Q: What surface does this antibody Fv cover on its target, a cupin domain-containing protein from Bacillota?

Target: MTNPNRNFELFKVEVKPHCEYNSDGHAPKTQEYILVARGELTIQLATGKYVLKEGDSIHFDCYLPHIFINHLDTMLEFTDIIYYL

Starting design: VH: EVQLVQSGAEVKKPGASVKVSCEASGYTSTYHYDNWVRQATGQGPEWMGWMFPSSGYPGYAQKFQGRVTLTGDTSISTAYMELSSLRSEDTAVYYCAREPLPVGAKPRPKEELWGRGTLVTVSS VL: DIVMTQSPSILSASVGDRVTITCRASQTIYNFLAWYQQKPAEAPKLLIYKASTLQSGVPSRFSGSGSGTEFTLTISSLQPDDFGIYYCQQDYNLKLNFGQGTKVEIK

Predicted complex (target, then binder):
Amino acid sequence: MTNPNRNFELFKVEVKPHCEYNSDGHAPKTQEYILVARGELTIQLATGKYVLKEGDSIHFDCYLPHIFINHLDTMLEFTDIIYYL
Amino acid sequence: EVQLVQSGAEVKKPGASVKVSCEASGYTSTYHYDNWVRQATGQGPEWMGWMFPSSGYPGYAQKFQGRVTLTGDTSISTAYMELSSLRSEDTAVYYCAREPLPVGAKPRPKEELWGRGTLVTVSS
Amino acid sequence: DIVMTQSPSILSASVGDRVTITCRASQTIYNFLAWYQQKPAEAPKLLIYKASTLQSGVPSRFSGSGSGTEFTLTISSLQPDDFGIYYCQQDYNLKLNFGQGTKVEIK
Repeated sequence: MTNPNRNFELFKVEVKPHCEYNSDGHAPKTQEYILVARGELTIQLATGKYVLKEGDSIHFDCYLPHIFINHLDTMLEFTDIIYYL
Repeated sequence: EVQLVQSGAEVKKPGASVKVSCEASGYTSTYHYDNWVRQATGQGPEWMGWMFPSSGYPGYAQKFQGRVTLTGDTSISTAYMELSSLRSEDTAVYYCAREPLPVGAKPRPKEELWGRGTLVTVSS
Repeated sequence: DIVMTQSPSILSASVGDRVTITCRASQTIYNFLAWYQQKPAEAPKLLIYKASTLQSGVPSRFSGSGSGTEFTLTISSLQPDDFGIYYCQQDYNLKLNFGQGTKVEIK
């Protein structure tokens, strides 16, 4: 990392029970960080499918399509950071 | 190692129902998809639906919506596929296939398991 | 449903030949494409996933390529054990649609 980085966006995402959210991908050279706050996130990435429990985190290249899935009967909440390189 | 053991072959009359079981033996977790796929003689595999045992919720192929019920019992590591209103064209080998999902962010090689299949014959 | 279309339907080749099978998806599935081999009276066996990643234990003569809507399975030097039926299968949206199959026969 050669420059100070202040180029990021931070979101609180909520996914209703048994719903999914499809993302078409973000701008080129972007990365995304997820921190699960409540519930369990099933995530489909270009690299594979993963389950994240409360307190788990993941980062990935988010210019590719990705899918967030809530398979539980309760609300899923996660912090979503999109980081511009 | 995890093995998928399916119930034995069945012969049914048109209009009946069939319930095929798929038991995982060995180490298992509840974070996986159990897929059901059937294959008639001389035909390609046909996806019927998935079940996510951790939540108890299934997703069905549109062709089978209303006739197939996918369930599971995590206490005995067993998945079930029930197909109702059987017809002669439902004669096929029925497979269960499991896709385990890693928990956490650690990448892992793809693991996929198939049962040996259950022949269901529908005849008068 | 995403329709998966394979060609050819039947392929006859000799031991040692390079064999190519193609698969077309009715919409983009990016790289979420798997290839299976099936022998008579057996369950399908996974060969390749994510379009080009070789499954553990599969011989290196098998390779996959493509993205989007068009994909290729190649066997660089056909062996007697490679006869059977090959299927592509999409894994983009949790609905595991298969192609109709390509039968590889050894002359």

A: Mostly strands, including the stretch around K49 and V51, plus loop residues such as P65 and H71. H: and L: mark the binder's heavy and light chains, each numbered sequentially; target residues have no prefix. All structures and binding changes here are computed, not measured.

Q: H:Y31 contacts E40, V51 and K53, H:Y57 touches H18, H:P102 meets Y50 and V51, and L:L94 touches K49 and I69. Would H:Y31->G, H:Y57->K, H:P102->L and L:L94->E be a predicted step backward?

A: Yes, binding worsens, with no reliable pose. Losing two aromatic rings may contribute.

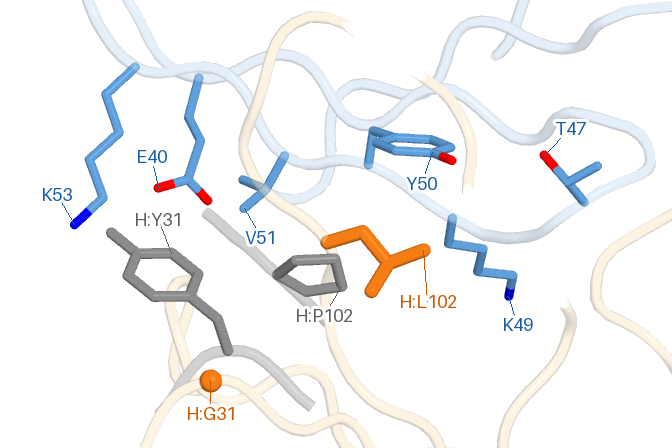
H:P102->L and H:Y31->G near E40, Y50 and V51, with old side chains gray, new ones orange and target residues blue. The close-ups each come from a single predicted structure, whose polar contacts are dashed; the description keeps to bonds found in a majority of the models.

Q: H:Y33 and H:S55 hydrogen-bond to H71, and H:E99 forms a salt bridge with K49. Up, down or flat: predicted binding after H:Y31->W, H:Y33->W, H:S55->L and H:E99->M?

A: Down. The placement is uncertain; added bulk and the missing charge pair are plausible causes.

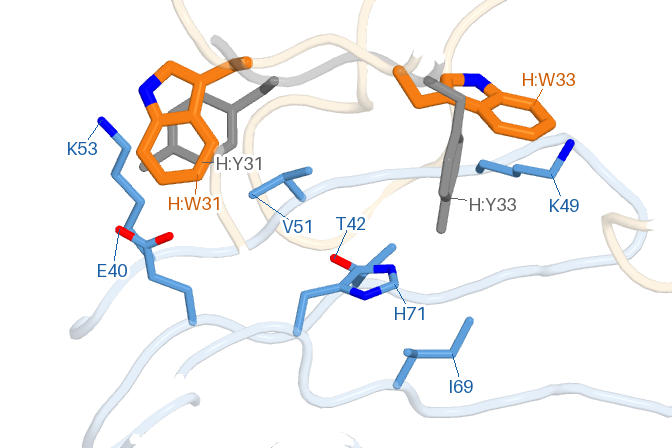
H:Y31->W and H:Y33->W overlaid on the earlier pose, near E40, V51 and H71.

Q: H:F52 rests on H71, and L:Y30 on P65. Would H:F52->T, H:E99->Q, H:P102->E and L:Y30->V give me a better predicted binder?

A: No, a worse one, without a dependable pose. The smaller side chains probably cover H71 and P65 less well.

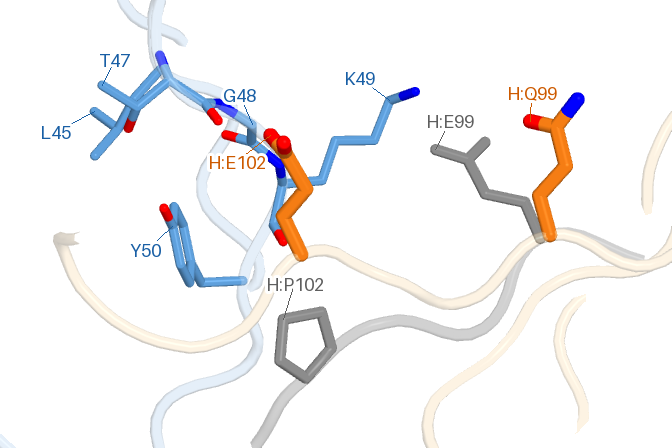
H:P102->E and H:E99->Q overlaid on the earlier pose, near K49 and Y50.

Q: Is the variant with H:Y31->E and L:Y30->R, replacing the rings on V51 and P65, predicted to bind more strongly?

A: No, more weakly, and its position is unresolved. The new glutamate might repel E40.

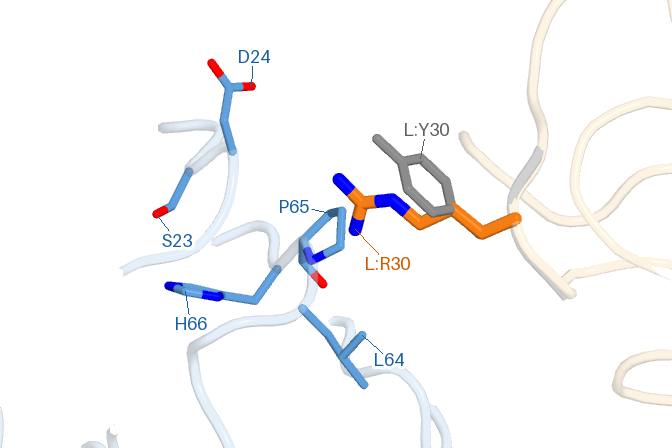
L:Y30->R overlaid on the earlier pose, near D24 and P65.

Q: How does H:E99->Q with H:P102->G, beside K49 and Y50, fare in prediction?

A: Worse, with no convincing pose. Glutamine cannot form the salt bridge, and glycine may loosen the loop.

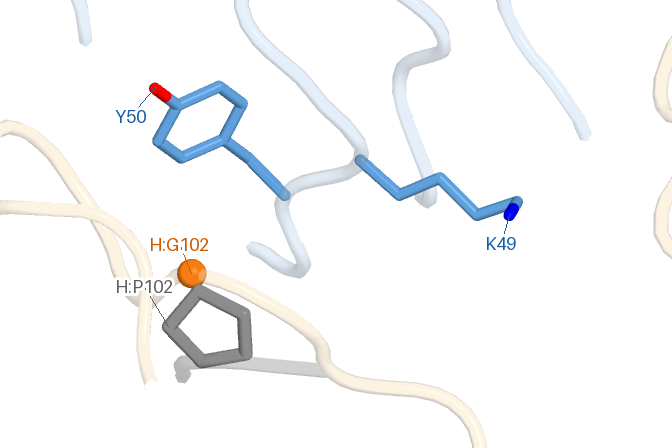
H:P102->G beside K49 and Y50.

Q: H:A105 touches I58, and L:F32 lies across Q44, L45 and A46. With H:P102->S, H:A105->F and L:F32->G, is the modelled binder stronger or weaker?

A: Weaker, and it cannot be placed reliably. Removing the broad ring contact or crowding I58 could be responsible.

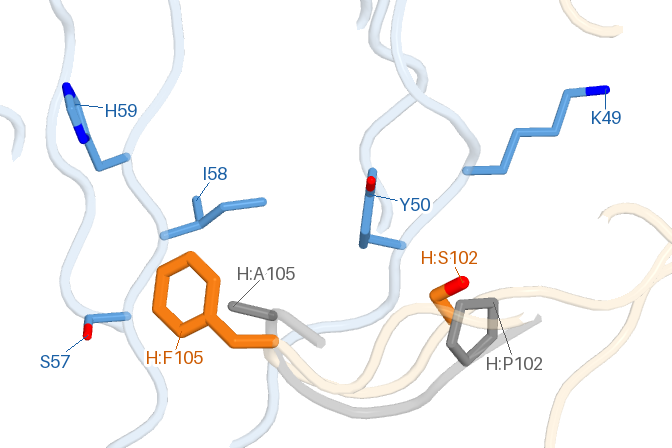
H:A105->F and H:P102->S near Y50 and I58.

Q: H:P102 packs against Y50 and pairs backbones with V51, while L:Y92's backbone bonds to Q44. Would H:P102->N with L:Y92->G be a predicted step backward?

A: No, a large step forward, and this becomes the best design so far. H:N102 keeps the proline's contacts and adds hydrogen bonds to K49's backbone. L:G92 only grazes Q44 and I67, and H:V103 leaves K53. Unlike proline, asparagine has a backbone NH to donate. So did the earlier replacements, so its side chain or the accompanying substitutions may matter too.

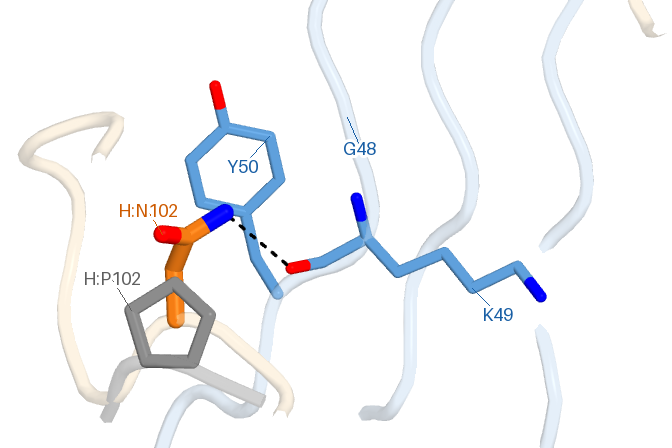
H:P102->N beside G48, K49 and Y50.

Q: H:Y33 bonds to H71, H:S54 brushes E40, and L:K50 touches T47. Which way does predicted binding go after H:Y33->R, H:S54->E and L:K50->E?

A: Far down, leaving no trustworthy pose. Losing the ring on H71 and putting an acid near E40 are both suspects.

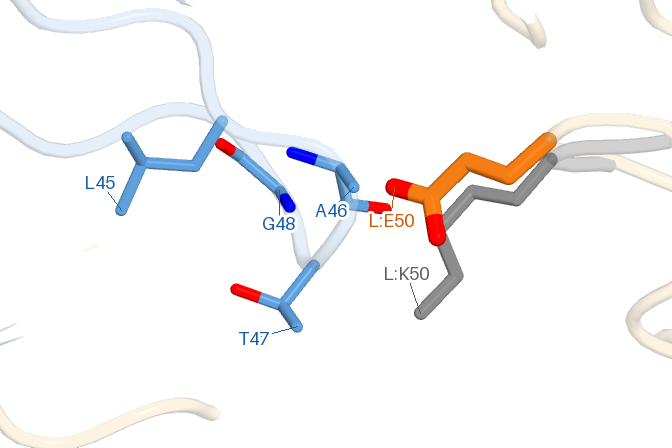
L:K50->E near A46 and T47.

Q: H:S55 sits against H71. Would H:S55->G, with H:S54->F near E40, give me a better predicted binder?

A: No, an equivalent one, so neither is kept. Both residues skim L72, and the glycine also skims H71 and D73, suggesting a tolerant edge.

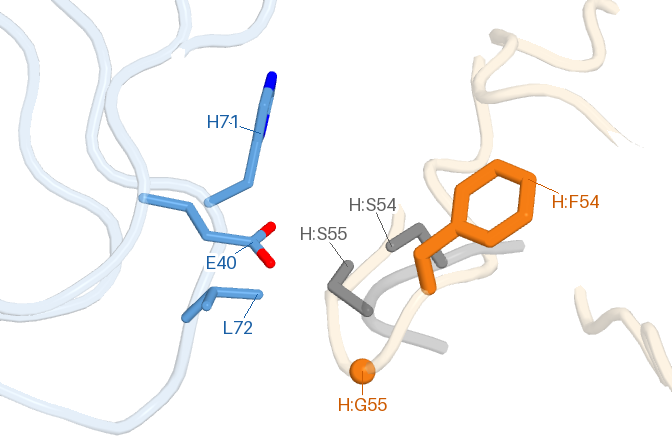
H:S55->G and H:S54->F near E40, H71 and L72.

Q: H:Y57 now contacts H18 and D73, L:G92 grazes Q44 and I67, and H:S29 and L:N93 have no steady partner. Is the variant with H:S29->Y, H:Y57->H, L:G92->I and L:N93->R predicted to be stronger?

A: Yes, and all four carry forward. H:H57 keeps H18 and trades D73 for packing and a hydrogen bond with H71. L:R93 touches N22, forms a salt bridge with D24 and bonds to Q44 through its backbone. These two seem the likeliest contributors, since H:Y29 stays free and L:I92 hardly reaches Q44.

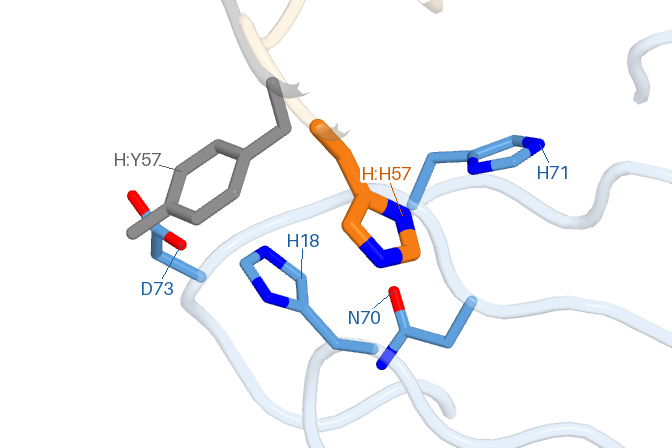
H:Y57->H near H18, H71 and D73.

Q: H:F52 covers V51 and H71, H:S55 bonds to H71's backbone, and H:G104 pairs backbones with V51. How do H:F52->W, H:S55->R and H:G104->K fare in prediction against the best design so far?

A: Much worse, with no credible pose. All three add bulk where space may be tight.

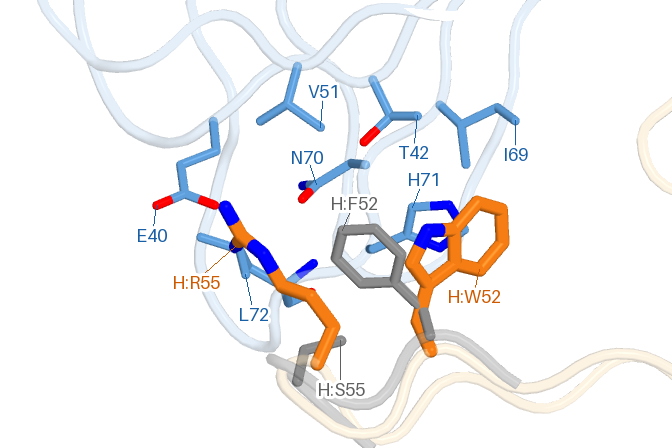
H:S55->R and H:F52->W overlaid on the earlier pose, near V51 and H71.

Q: H:Y33 holds H71, H:N102 bonds to K49 and V51, and L:D91 forms a salt bridge with K49. With H:Y33->D, H:N102->Y and L:D91->S, is the modelled binder stronger or weaker?

A: Much weaker, and its placement is unclear. Disturbing the partners of both H71 and K49 probably costs too much.

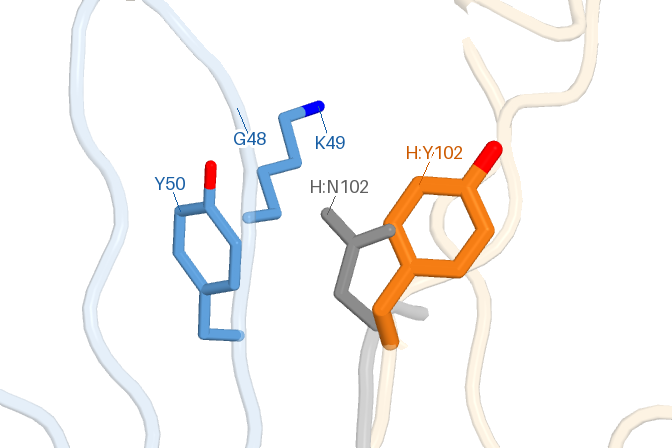
H:N102->Y beside K49 and Y50.

Q: Would H:Y33->A with L:K50->I, changing the residues on H71 and T47, be a predicted step backward?

A: Yes, a large one. The alanine has no lasting contact, and the isoleucine just brushes A46. H:S55 and H:H57 also lose their hydrogen bonds to H71, and L:R93 leaves N22. The tyrosine may support its neighbours' grip, though it is never changed alone.

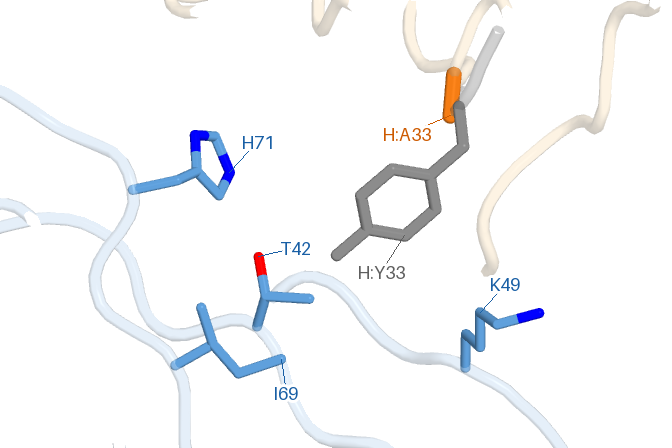
H:Y33->A near I69 and H71.

Q: H:L101 lies on K49 and V51, and L:Y30 on P65. Up, down or flat: predicted binding after H:L101->I and L:Y30->F?

A: Flat, so they are not kept. Both preserve their contacts, and the isoleucine adds Y50. Similar nonpolar surfaces apparently suffice.

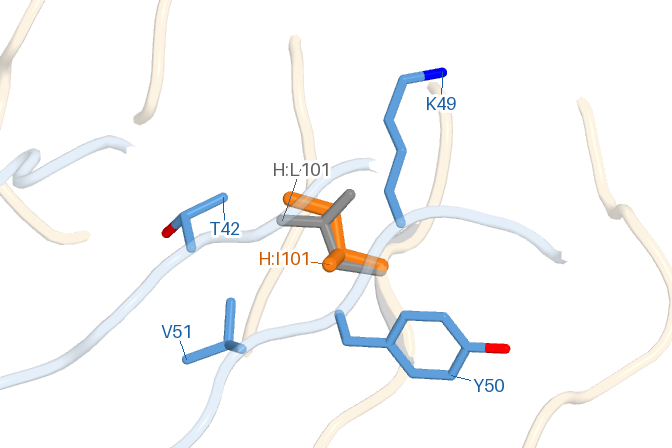
H:L101->I near K49, Y50 and V51.

Q: H:T30, H:P53 and H:P100 make no steady target contact. Would H:T30->D, H:P53->L and H:P100->L give me a better predicted binder?

A: Yes, and this becomes the best design so far. The new residues make no steady contact either, so contacts don't explain the gain. Replacing prolines might let the loops settle differently.

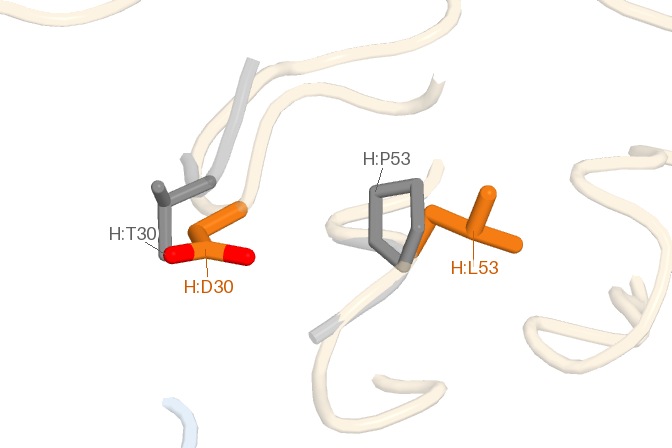
H:T30->D and H:P53->L, with no target residue close enough to draw.

Q: H:F52 covers V51 and H71, L:Y30 touches P65, L:N31 bonds to A46's backbone, and L:D91 pairs with K49. Is the variant with H:F52->Y, L:Y30->R, L:N31->L and L:D91->I predicted to be stronger?

A: No, weaker. H:Y52 bonds to E40 but leaves V51, while H:Y31 shifts its hydrogen bond from E40 to K53. L:R30 keeps P65 and bonds to D24's backbone, and H:K110 no longer sits near the like-charged K49. Losing the A46 bond and a K49 salt bridge may outweigh these gains.

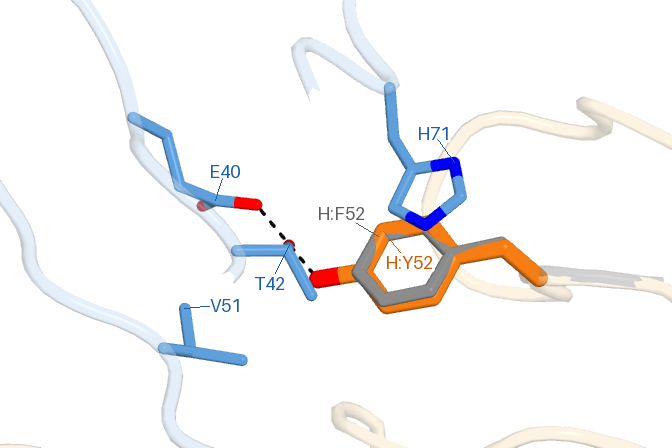
H:F52->Y near E40, V51 and H71.

Q: Which design is best overall?

A: The one with H:S29->Y, H:T30->D, H:P53->L, H:Y57->H, H:P100->L, H:P102->N, L:Y92->I and L:N93->R. It is predicted to bind far better than the start, with a confidently modelled interface.

Final design: VH: EVQLVQSGAEVKKPGASVKVSCEASGYTYDYHYDNWVRQATGQGPEWMGWMFLSSGHPGYAQKFQGRVTLTGDTSISTAYMELSSLRSEDTAVYYCARELLNVGAKPRPKEELWGRGTLVTVSS VL: DIVMTQSPSILSASVGDRVTITCRASQTIYNFLAWYQQKPAEAPKLLIYKASTLQSGVPSRFSGSGSGTEFTLTISSLQPDDFGIYYCQQDIRLKLNFGQGTKVEIK

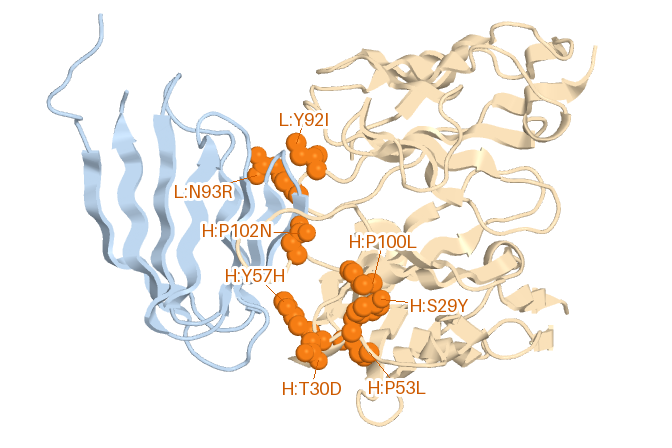
The final complex, with the target pale blue, the binder pale orange and changed side chains as orange spheres.

Q: What does this target want from a binder?

A: The predictions favor backbone pairing along K49 to V51 through H:N102 and H:G104, with a branched nonpolar residue at H:101. They favor acids at H:99 and L:91 for K49, and arginine at L:93 for D24. Rings suit the rest: H:Y33, H:W50, H:F52 and H:H57 around H71, H:Y31 on E40 and V51, and L:F32 and L:Y30 toward Q44 and P65.

Avoid neutralizing those acids, stripping those rings, or adding bulk at H:55 and H:104. Because the substitutions come in groups, these preferences remain inferences.